Scientist: How does a small protein hold on to a site that pairs a polar strand edge, with its exposed backbone, with aromatic and other nonpolar side chains? The target is an N-acetyltransferase from Actinomycetes, possibly just one domain of it, and the binder is a 66-residue minibinder.

The target sequence is: MKWLHPEGFEADDDTARIDIDAVHGFLRTAYWSPNVPRDVVERSIAGSLNVAVYAPTGELVAFARAATDRATYAWIADVFVLPEHRGHGLGKFVMSSLLGHPDMQGLRRLMLATKDAHELYRQYGFTELPDLTTMMVIRHDPTTLYAE

The starting binder is: MTLEEALALLREEARRMVEEAGRDNEDYPVYFPFKALYERGEEHDWTAFFIVRQGRIVGVKVRRLQ

A model of the two together, with the target as the first chain:
């Protein structure tokens, strides 16, 4: 499934089209996944619903991932726009395409974690958790998980 | 402008994009972020996806952003 942007960008859910090295190159420096191994990125993509945005020239410029069974829950992760392609509204484009995807409809819960993008996600109806006592987590520190 | 006026203009722009793209064998939404008035005349941010089948617009999905 593809989505067309008025400036000639294209979103695509085709996992086989994804440039793993481009996604890995960004994620290994991201604050939520420092030093993430390439094989971890590749396995996460293989097991997820992905939407990538491509420039008119064909390179991957934005990405979003949903870890989901496409039936009950989704965890939204690894949302980014490459720095040199910011300022074209591509974060909203990739999110609108992902959340509008047919397999993202009818889920009981969509969740994410963000350090600094709360206003972006609030526009799509995400809120802070209303009751912290009903949600439990085992968290491994991402700053040390992949330490070398 | 109103939501209805904005969507009418964007539909024409989507039609031009569909013709220029020449992807008549593919089905794909065409995306527009835009601003338009809603209830009580307040301006809101919106997104629209124009649904395209065989080179023709067959529908639209619209979301108001908060």
């Amino acid at each position: 499934m593809k989505w067309l942007h008025p400036e000639g960008f294209e979103a695509d859910d085709d996992t086989a089209r994804i440039d793993i090295d481009a996604v890995h190159g960004f994620l290994r420096t991201a604050y939520w996944s420092p030093n993430v191994p390439r094989d971890v990125v590749e396995r996460s993509i293989a097991g997820s619903l992905n939407v990538a945005v491509y420039a008119p020239t064909g390179e991957l410029v934005a990405f979003a991932r949903a870890a989901t069974d496409r039936a009950t829950y989704a965890w939204i992760a690894d949302v980014f726009v490459l720095p040199e392609h910011r300022g074209h509204g591509l974060g909203k484009f990739v999110m609108s395409s992902l959340l509008g995807h047919p397999d993202m409809q009818g889920l009981r819960r969509l969740m994410l974690a963000t350090k600094d993008a709360h206003e972006l996600y609030r526009q799509y109806g995400f809120t802070e958790l209303p009751d912290l006592t009903t949600m439990m987590v085992i968290r491994h520190d991402p700053t040390t998980l992949y330490a070398e | 402008m109103t939501l209805e006026e904005a969507l009418a203009l964007l539909r024409e722009e989507a039609r031009r994009m569909v013709e220029e793209a020449g992807r008549d064998n593919e089905d794909y939404p065409v995306y527009f972020p835009f601003k338009a008035l809603y209830e009580r005349g307040e301006e809101h941010d919106w997104t629209a996806f124009f649904i395209v089948r065989q080179g023709r617009i067959v529908g639209v999905k619209v979301r108001r952003l908060q």

Colleague: Everything I say about structure or binding comes from computed models and their interface scores, with no measurement behind it. At the start, the binder's first strand makes backbone hydrogen bonds to target L4. Around that pairing, binder side chains meet the target's N-terminal segment and its helical residues F93, S96, Q123 and Y124.

Scientist: Binder F49, on the second strand, rests against target W3 and S96. What does F49V do?

Colleague: It scores far below the starting design. No reliable bound arrangement emerges, so there are no new contacts to read. This starting interface may depend on the packing that the ring supplies.

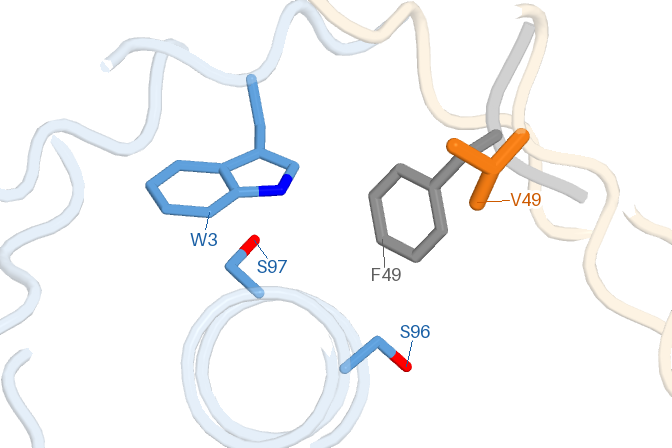
Binder change F49V beside target W3, S96 and S97, with the old side chain in gray, the new one in orange and target residues in blue. These views use one predicted model apiece and draw its polar contacts as dashes; the text goes by what most predictions agree on, which may be fewer bonds.

Scientist: And F49L, with leucine replacing that ring against target W3 and S96?

Colleague: It ranks far worse than the start, again without a trustworthy placement. A nonpolar side chain alone is apparently not enough in this background, and F49 stays.

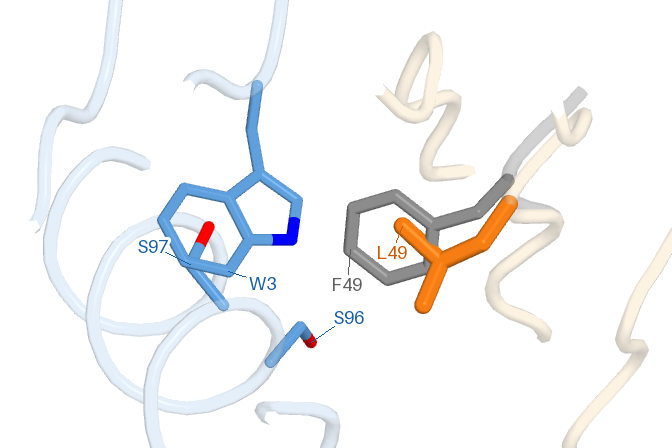
Binder change F49L with target W3, S96 and S97.

Scientist: E26, in a binder loop, forms a salt bridge with target K2. How does E26D fare?

Colleague: Predicted binding is weaker, so E26 is retained. D26 has no lasting contact with the target. Aspartate keeps the charge but is a methylene shorter, which probably leaves the lysine out of reach.

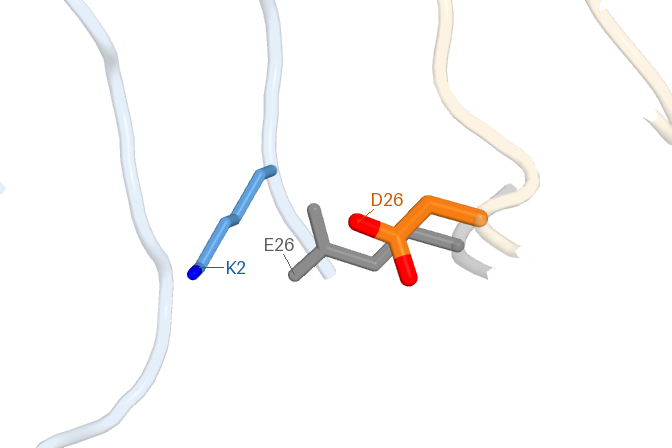
Binder change E26D with target K2.

Scientist: P33, on the binder's first strand, makes no consistent contact with the target. What about P33D?

Colleague: This mutant outperforms the start in silico and becomes the current lead. D33 only grazes target G89, while binder R23 now lies near the similarly charged target K2. Neither explains the gain. Removing proline might let the strand take a more suitable shape.

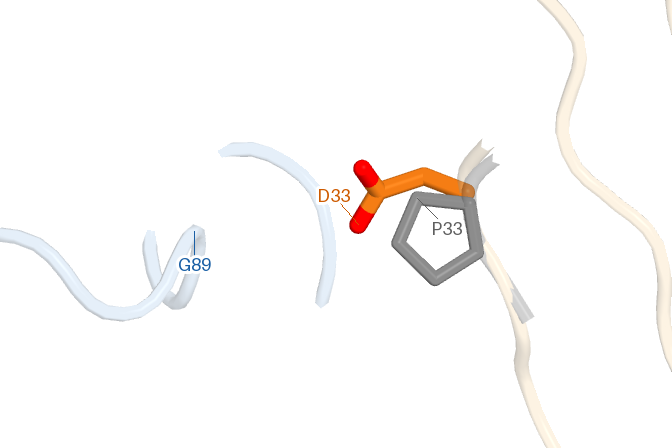
Binder change P33D with target G89.

Scientist: E13, on the binder's first helix, has no regular partner on the target either. What follows from E13R?

Colleague: It scores above the current lead and is carried forward with P33D. R13 just brushes target P6, too little to account for the result. Reversing the charge could help electrostatics at a distance, but that is conjecture.

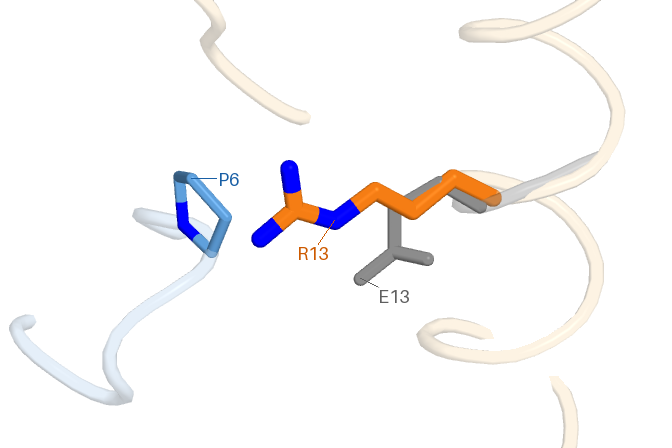
Binder change E13R with target P6.

Scientist: Binder P29, on the first strand, lies against target M1 and W3 and makes a backbone hydrogen bond with target L4. How does P29I compare?

Colleague: Predicted binding is far stronger, and the change joins the current lead. I29 keeps those contacts and adds backbone pairing with target K2. Elsewhere, binder R63 gains a hydrogen bond to the backbone of target Y124. Proline has no amide hydrogen to donate, so replacing it plausibly lets the strands pair over a longer stretch.

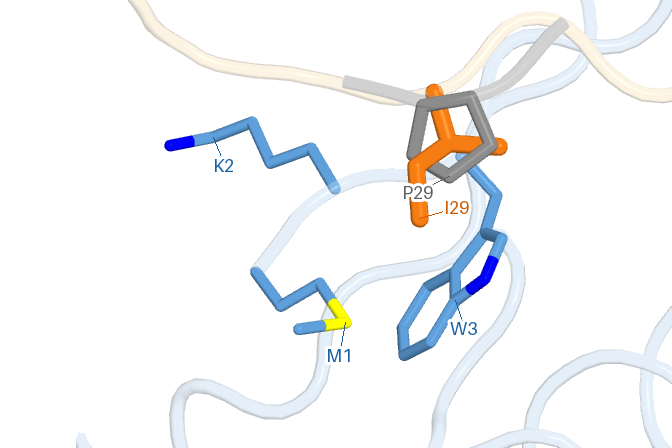
Binder change P29I with target M1, K2 and W3.

Scientist: In this new lead, binder F49 still sits against target W3 and S96. What happens with F49T?

Colleague: It ranks about level with the current lead, which keeps F49. T49 makes no persistent target contact, so the ring's packing appears dispensable here. Perhaps the improved interface depends on it less. Valine and leucine go into the starting design, so this comparison cannot show that threonine suits the position better than they do.

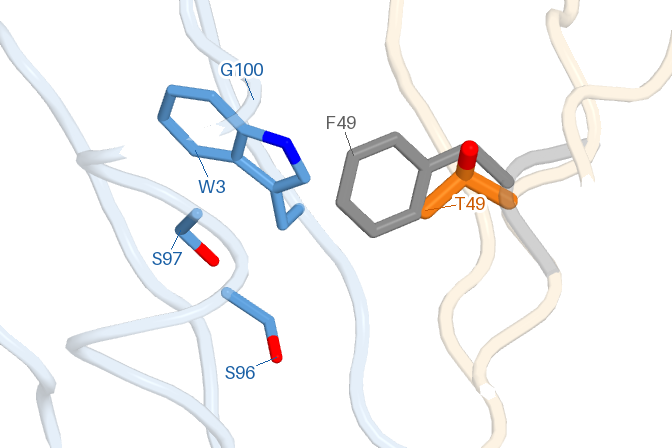
Binder change F49T with target W3, S96, S97 and G100.

Scientist: Binder I29 touches target M1 and W3 while pairing with the backbone of K2 and L4. What does I29A show?

Colleague: The score is essentially unchanged, and I29 stays. Alanine preserves the backbone pairing, but loses the packing against target M1 and W3, and binder R63 loses its hydrogen bond to target Y124. This suggests that the gain from replacing proline comes mainly from the backbone, since very different side chain sizes serve about equally.

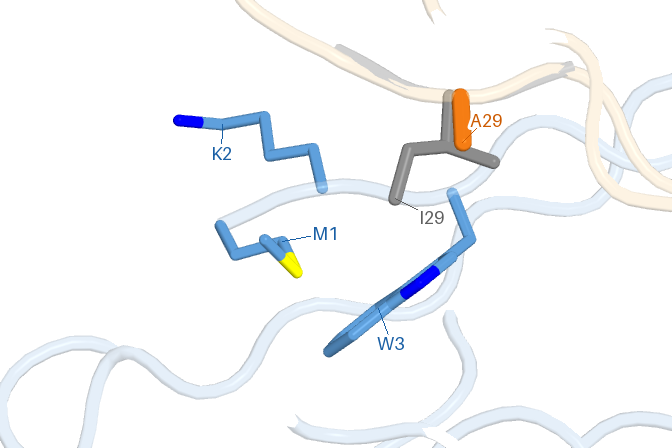
Binder change I29A with target M1, K2 and W3.

Scientist: A21, on the binder's first helix, only skims target L4. What about A21G?

Colleague: It scores about the same and is not adopted. G21 has no stable contact with the target, so the alanine methyl probably contributes little.

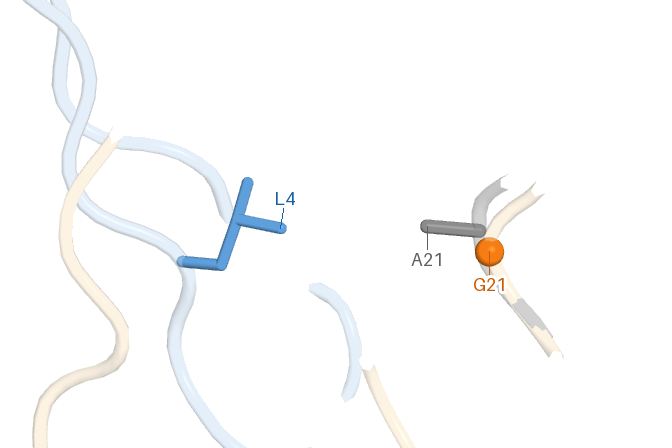
Binder change A21G with target L4.

Scientist: How does F49S do, with serine replacing the binder ring that meets target W3 and S96?

Colleague: Predicted binding is comparable to that of the current lead, which stands. Like threonine, serine makes no sustained contact. That supports the idea that the rest of this interface can hold without the ring.

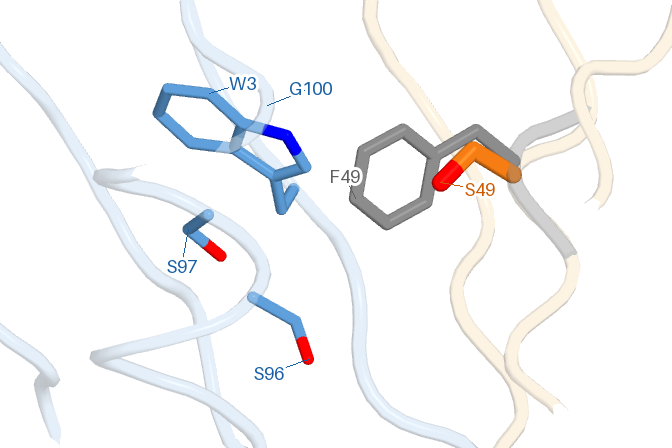
Binder change F49S with target W3, S96, S97 and G100.

Scientist: In the current lead, M17 on the first helix leans on target P6. What is the result of M17Y?

Colleague: The mutant is inferior by the score, so methionine remains. Y17 contacts both L4 and P6 of the target, and binder R23 also settles against L4. These added contacts do not explain the decline. A rigid ring may fit this space less comfortably than flexible methionine.

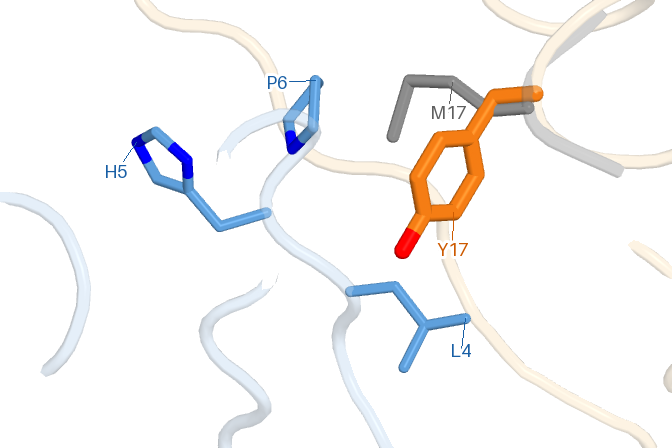
Binder change M17Y with target L4, H5 and P6.

Scientist: Y31, on the binder's first strand, pairs with the backbone of target L4 and nestles against target H5, F93 and S96. And Y31M?

Colleague: It underperforms in silico by a wide margin, and Y31 is kept. M31 retains the backbone pairing and the contacts with target F93 and S96, and reaches W3 and S97, but loses H5. I infer that the broad aromatic side chain fits between the target's strand and helix in a way that methionine cannot. The roles of the ring and its hydroxyl are not separated here.

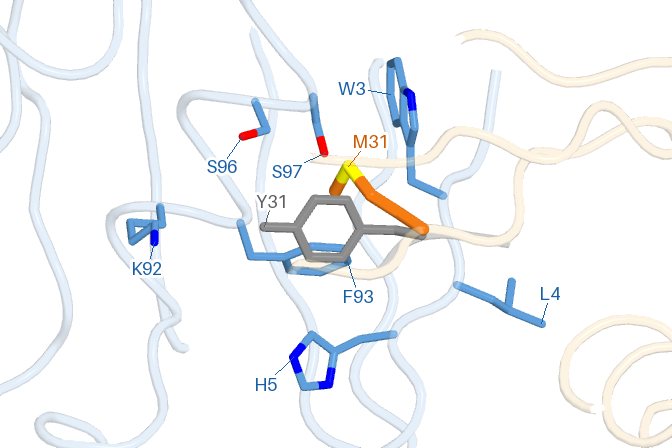
Binder change Y31M with target W3, L4, H5, K92, F93, S96 and S97.

Scientist: F49Y adds a hydroxyl to the binder ring beside target W3 and S96. Where does it rank?

Colleague: Roughly alongside the current lead, which is unchanged. Y49 keeps the packing and donates a hydrogen bond to the backbone of target S96. That bond may merely repay the cost of taking the hydroxyl out of water.

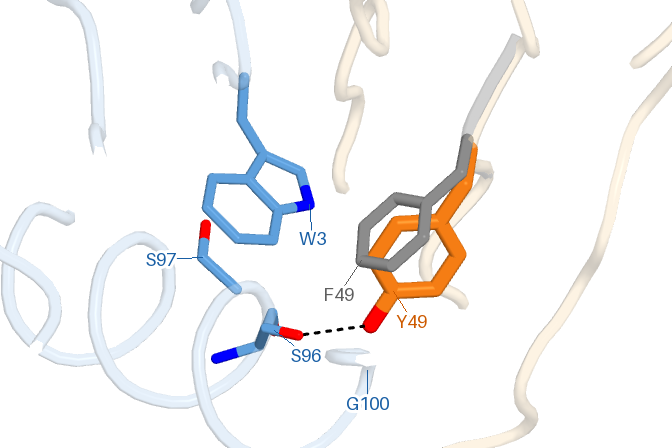
Binder change F49Y with target W3, S96, S97 and G100.

Scientist: L65, in the binder's C-terminal loop, lies against target K92, Q123 and Y124. What does L65R bring?

Colleague: There is no clear shift in predicted binding, so L65 stays. R65 contacts target Q123 and Y124 and hydrogen-bonds to Q123, but puts its positive charge near target K92. Binder D33 gains a salt bridge to that lysine, while binder R63 loses its hydrogen bond to target Y124. The gains and losses may cancel.

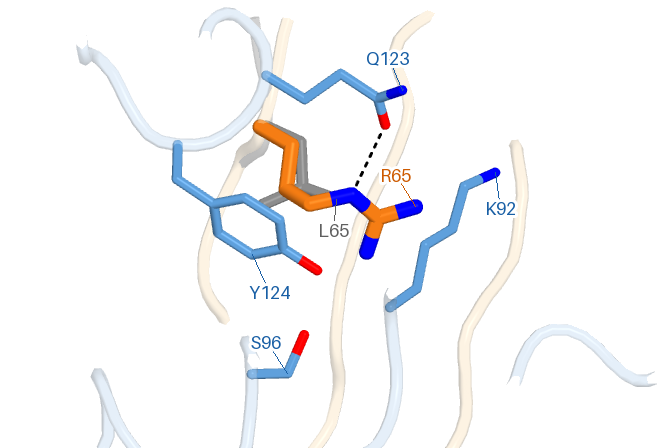
Binder change L65R with target K92, S96, Q123 and Y124.

Scientist: Back at binder A21, with its glancing contact to target L4, how does A21Y fare?

Colleague: It is about equal by the score and is not carried forward. Y21 rests on target L4 and hydrogen-bonds to target E10. However, binder R23 loses its salt bridge to E10, and binder Y28 loses its contact with L4. The new tyrosine seems to take over partners that were already engaged.

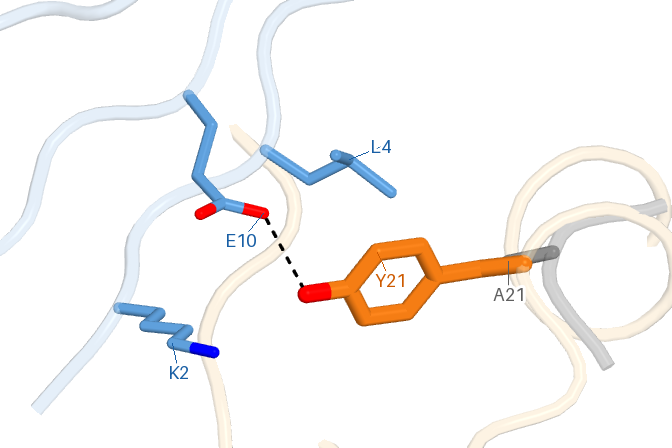
Binder change A21Y with target K2, L4 and E10.

Scientist: The binder's C-terminal Q66 touches target Q123, and their backbones share a hydrogen bond. What about Q66N?

Colleague: The ranking hardly moves, and Q66 is retained. The shorter asparagine makes only faint contact with target Q123, and the backbone bond is gone. This terminal interaction probably carries little weight.

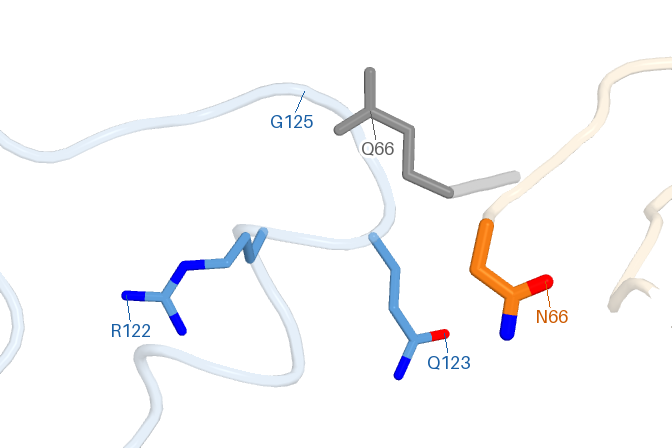
Binder change Q66N with target R122, Q123 and G125.

Scientist: Y28, on the binder's first strand, covers target K2 and L4 in the current lead. What does Y28F do?

Colleague: It performs much like the current lead in silico and does not replace it. F28 meets the same residues, which suggests that the ring supplies the packing and the hydroxyl is optional.

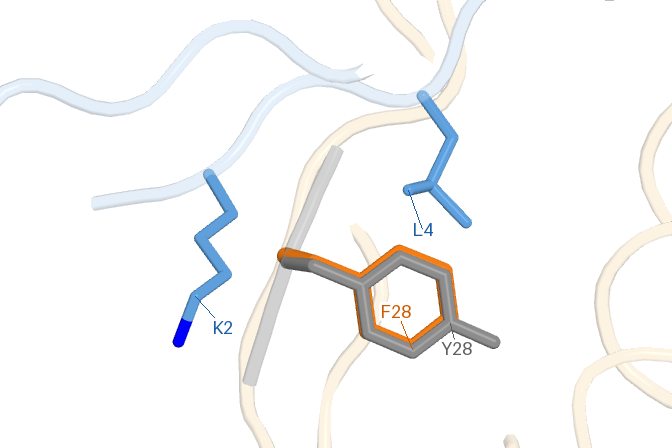
Binder change Y28F with target K2 and L4.

Scientist: And L65F, at the binder leucine that contacts target K92, Q123 and Y124?

Colleague: It scores neither clearly above nor below the current lead, so leucine remains. F65 touches the same residues, while binder R63 loses its hydrogen bond to target Y124. With leucine, arginine and phenylalanine all comparable, this position appears tolerant of different large side chains.

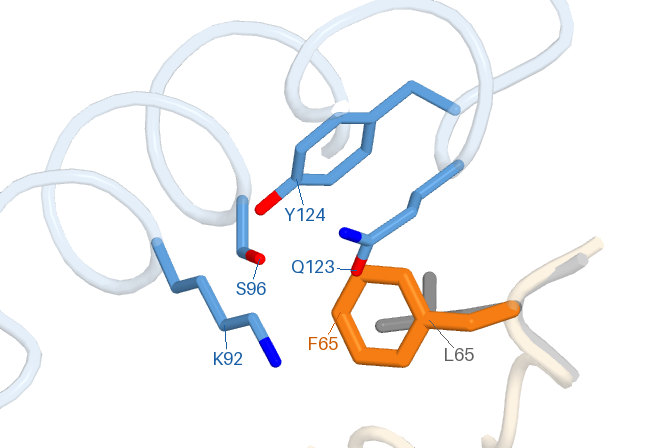
Binder change L65F with target K92, S96, Q123 and Y124.

Scientist: In the current lead, D33 on the first strand has no enduring contact with the target. How does D33F compare?

Colleague: Predicted binding is about the same, and D33 stays. F33 lies against target K92 with no evident benefit. Since an acid and an aromatic residue do equally well, the earlier gain here more likely reflects losing proline than adding a charge.

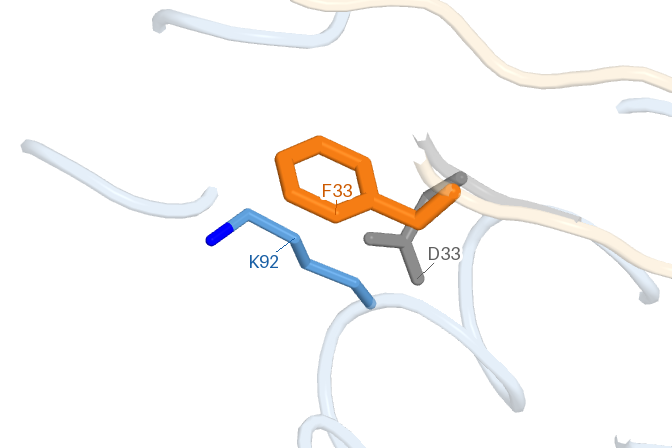
Binder change D33F with target K92.

Scientist: Which design comes out best overall?

Colleague: The one carrying E13R+P29I+P33D. It ranks far better than the start, and its interface is predicted with confidence.

Its sequence is: MTLEEALALLRERARRMVEEAGRDNEDYIVYFDFKALYERGEEHDWTAFFIVRQGRIVGVKVRRLQ

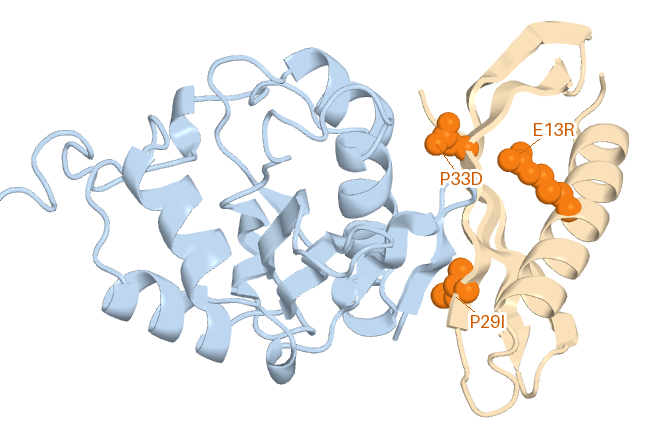
The whole final complex, with the target in pale blue, the binder in pale orange and the side chains of E13R+P29I+P33D as orange spheres.

Scientist: So what does this target want from a binder?

Colleague: The predictions favor a binder strand whose positions 29 and 31 pair with the backbone of target K2 and L4. Position 29 seems to need a free backbone amide, with isoleucine and alanine both acceptable, and proline is best avoided at both 29 and 33. At 31 they strongly favor tyrosine over methionine against target H5, F93 and S96. On the binder's helix, they prefer methionine to tyrosine at 17, beside target P6, and arginine to glutamate at 13, for reasons the contacts leave unclear. Glutamate is favored over aspartate at binder position 26 in the starting design, although its salt bridge is not among the final contacts.

At binder position 49, phenylalanine is the cautious choice against target W3 and S96. Valine and leucine score far below it in the starting design, whereas threonine, serine and tyrosine match it in the improved one. Binder positions 21, 28, 65 and 66 tolerate the substitutions tried, and extra contacts there bring no clear gain. Above all, the predictions favor extending the backbone pairing while keeping the tyrosine at 31.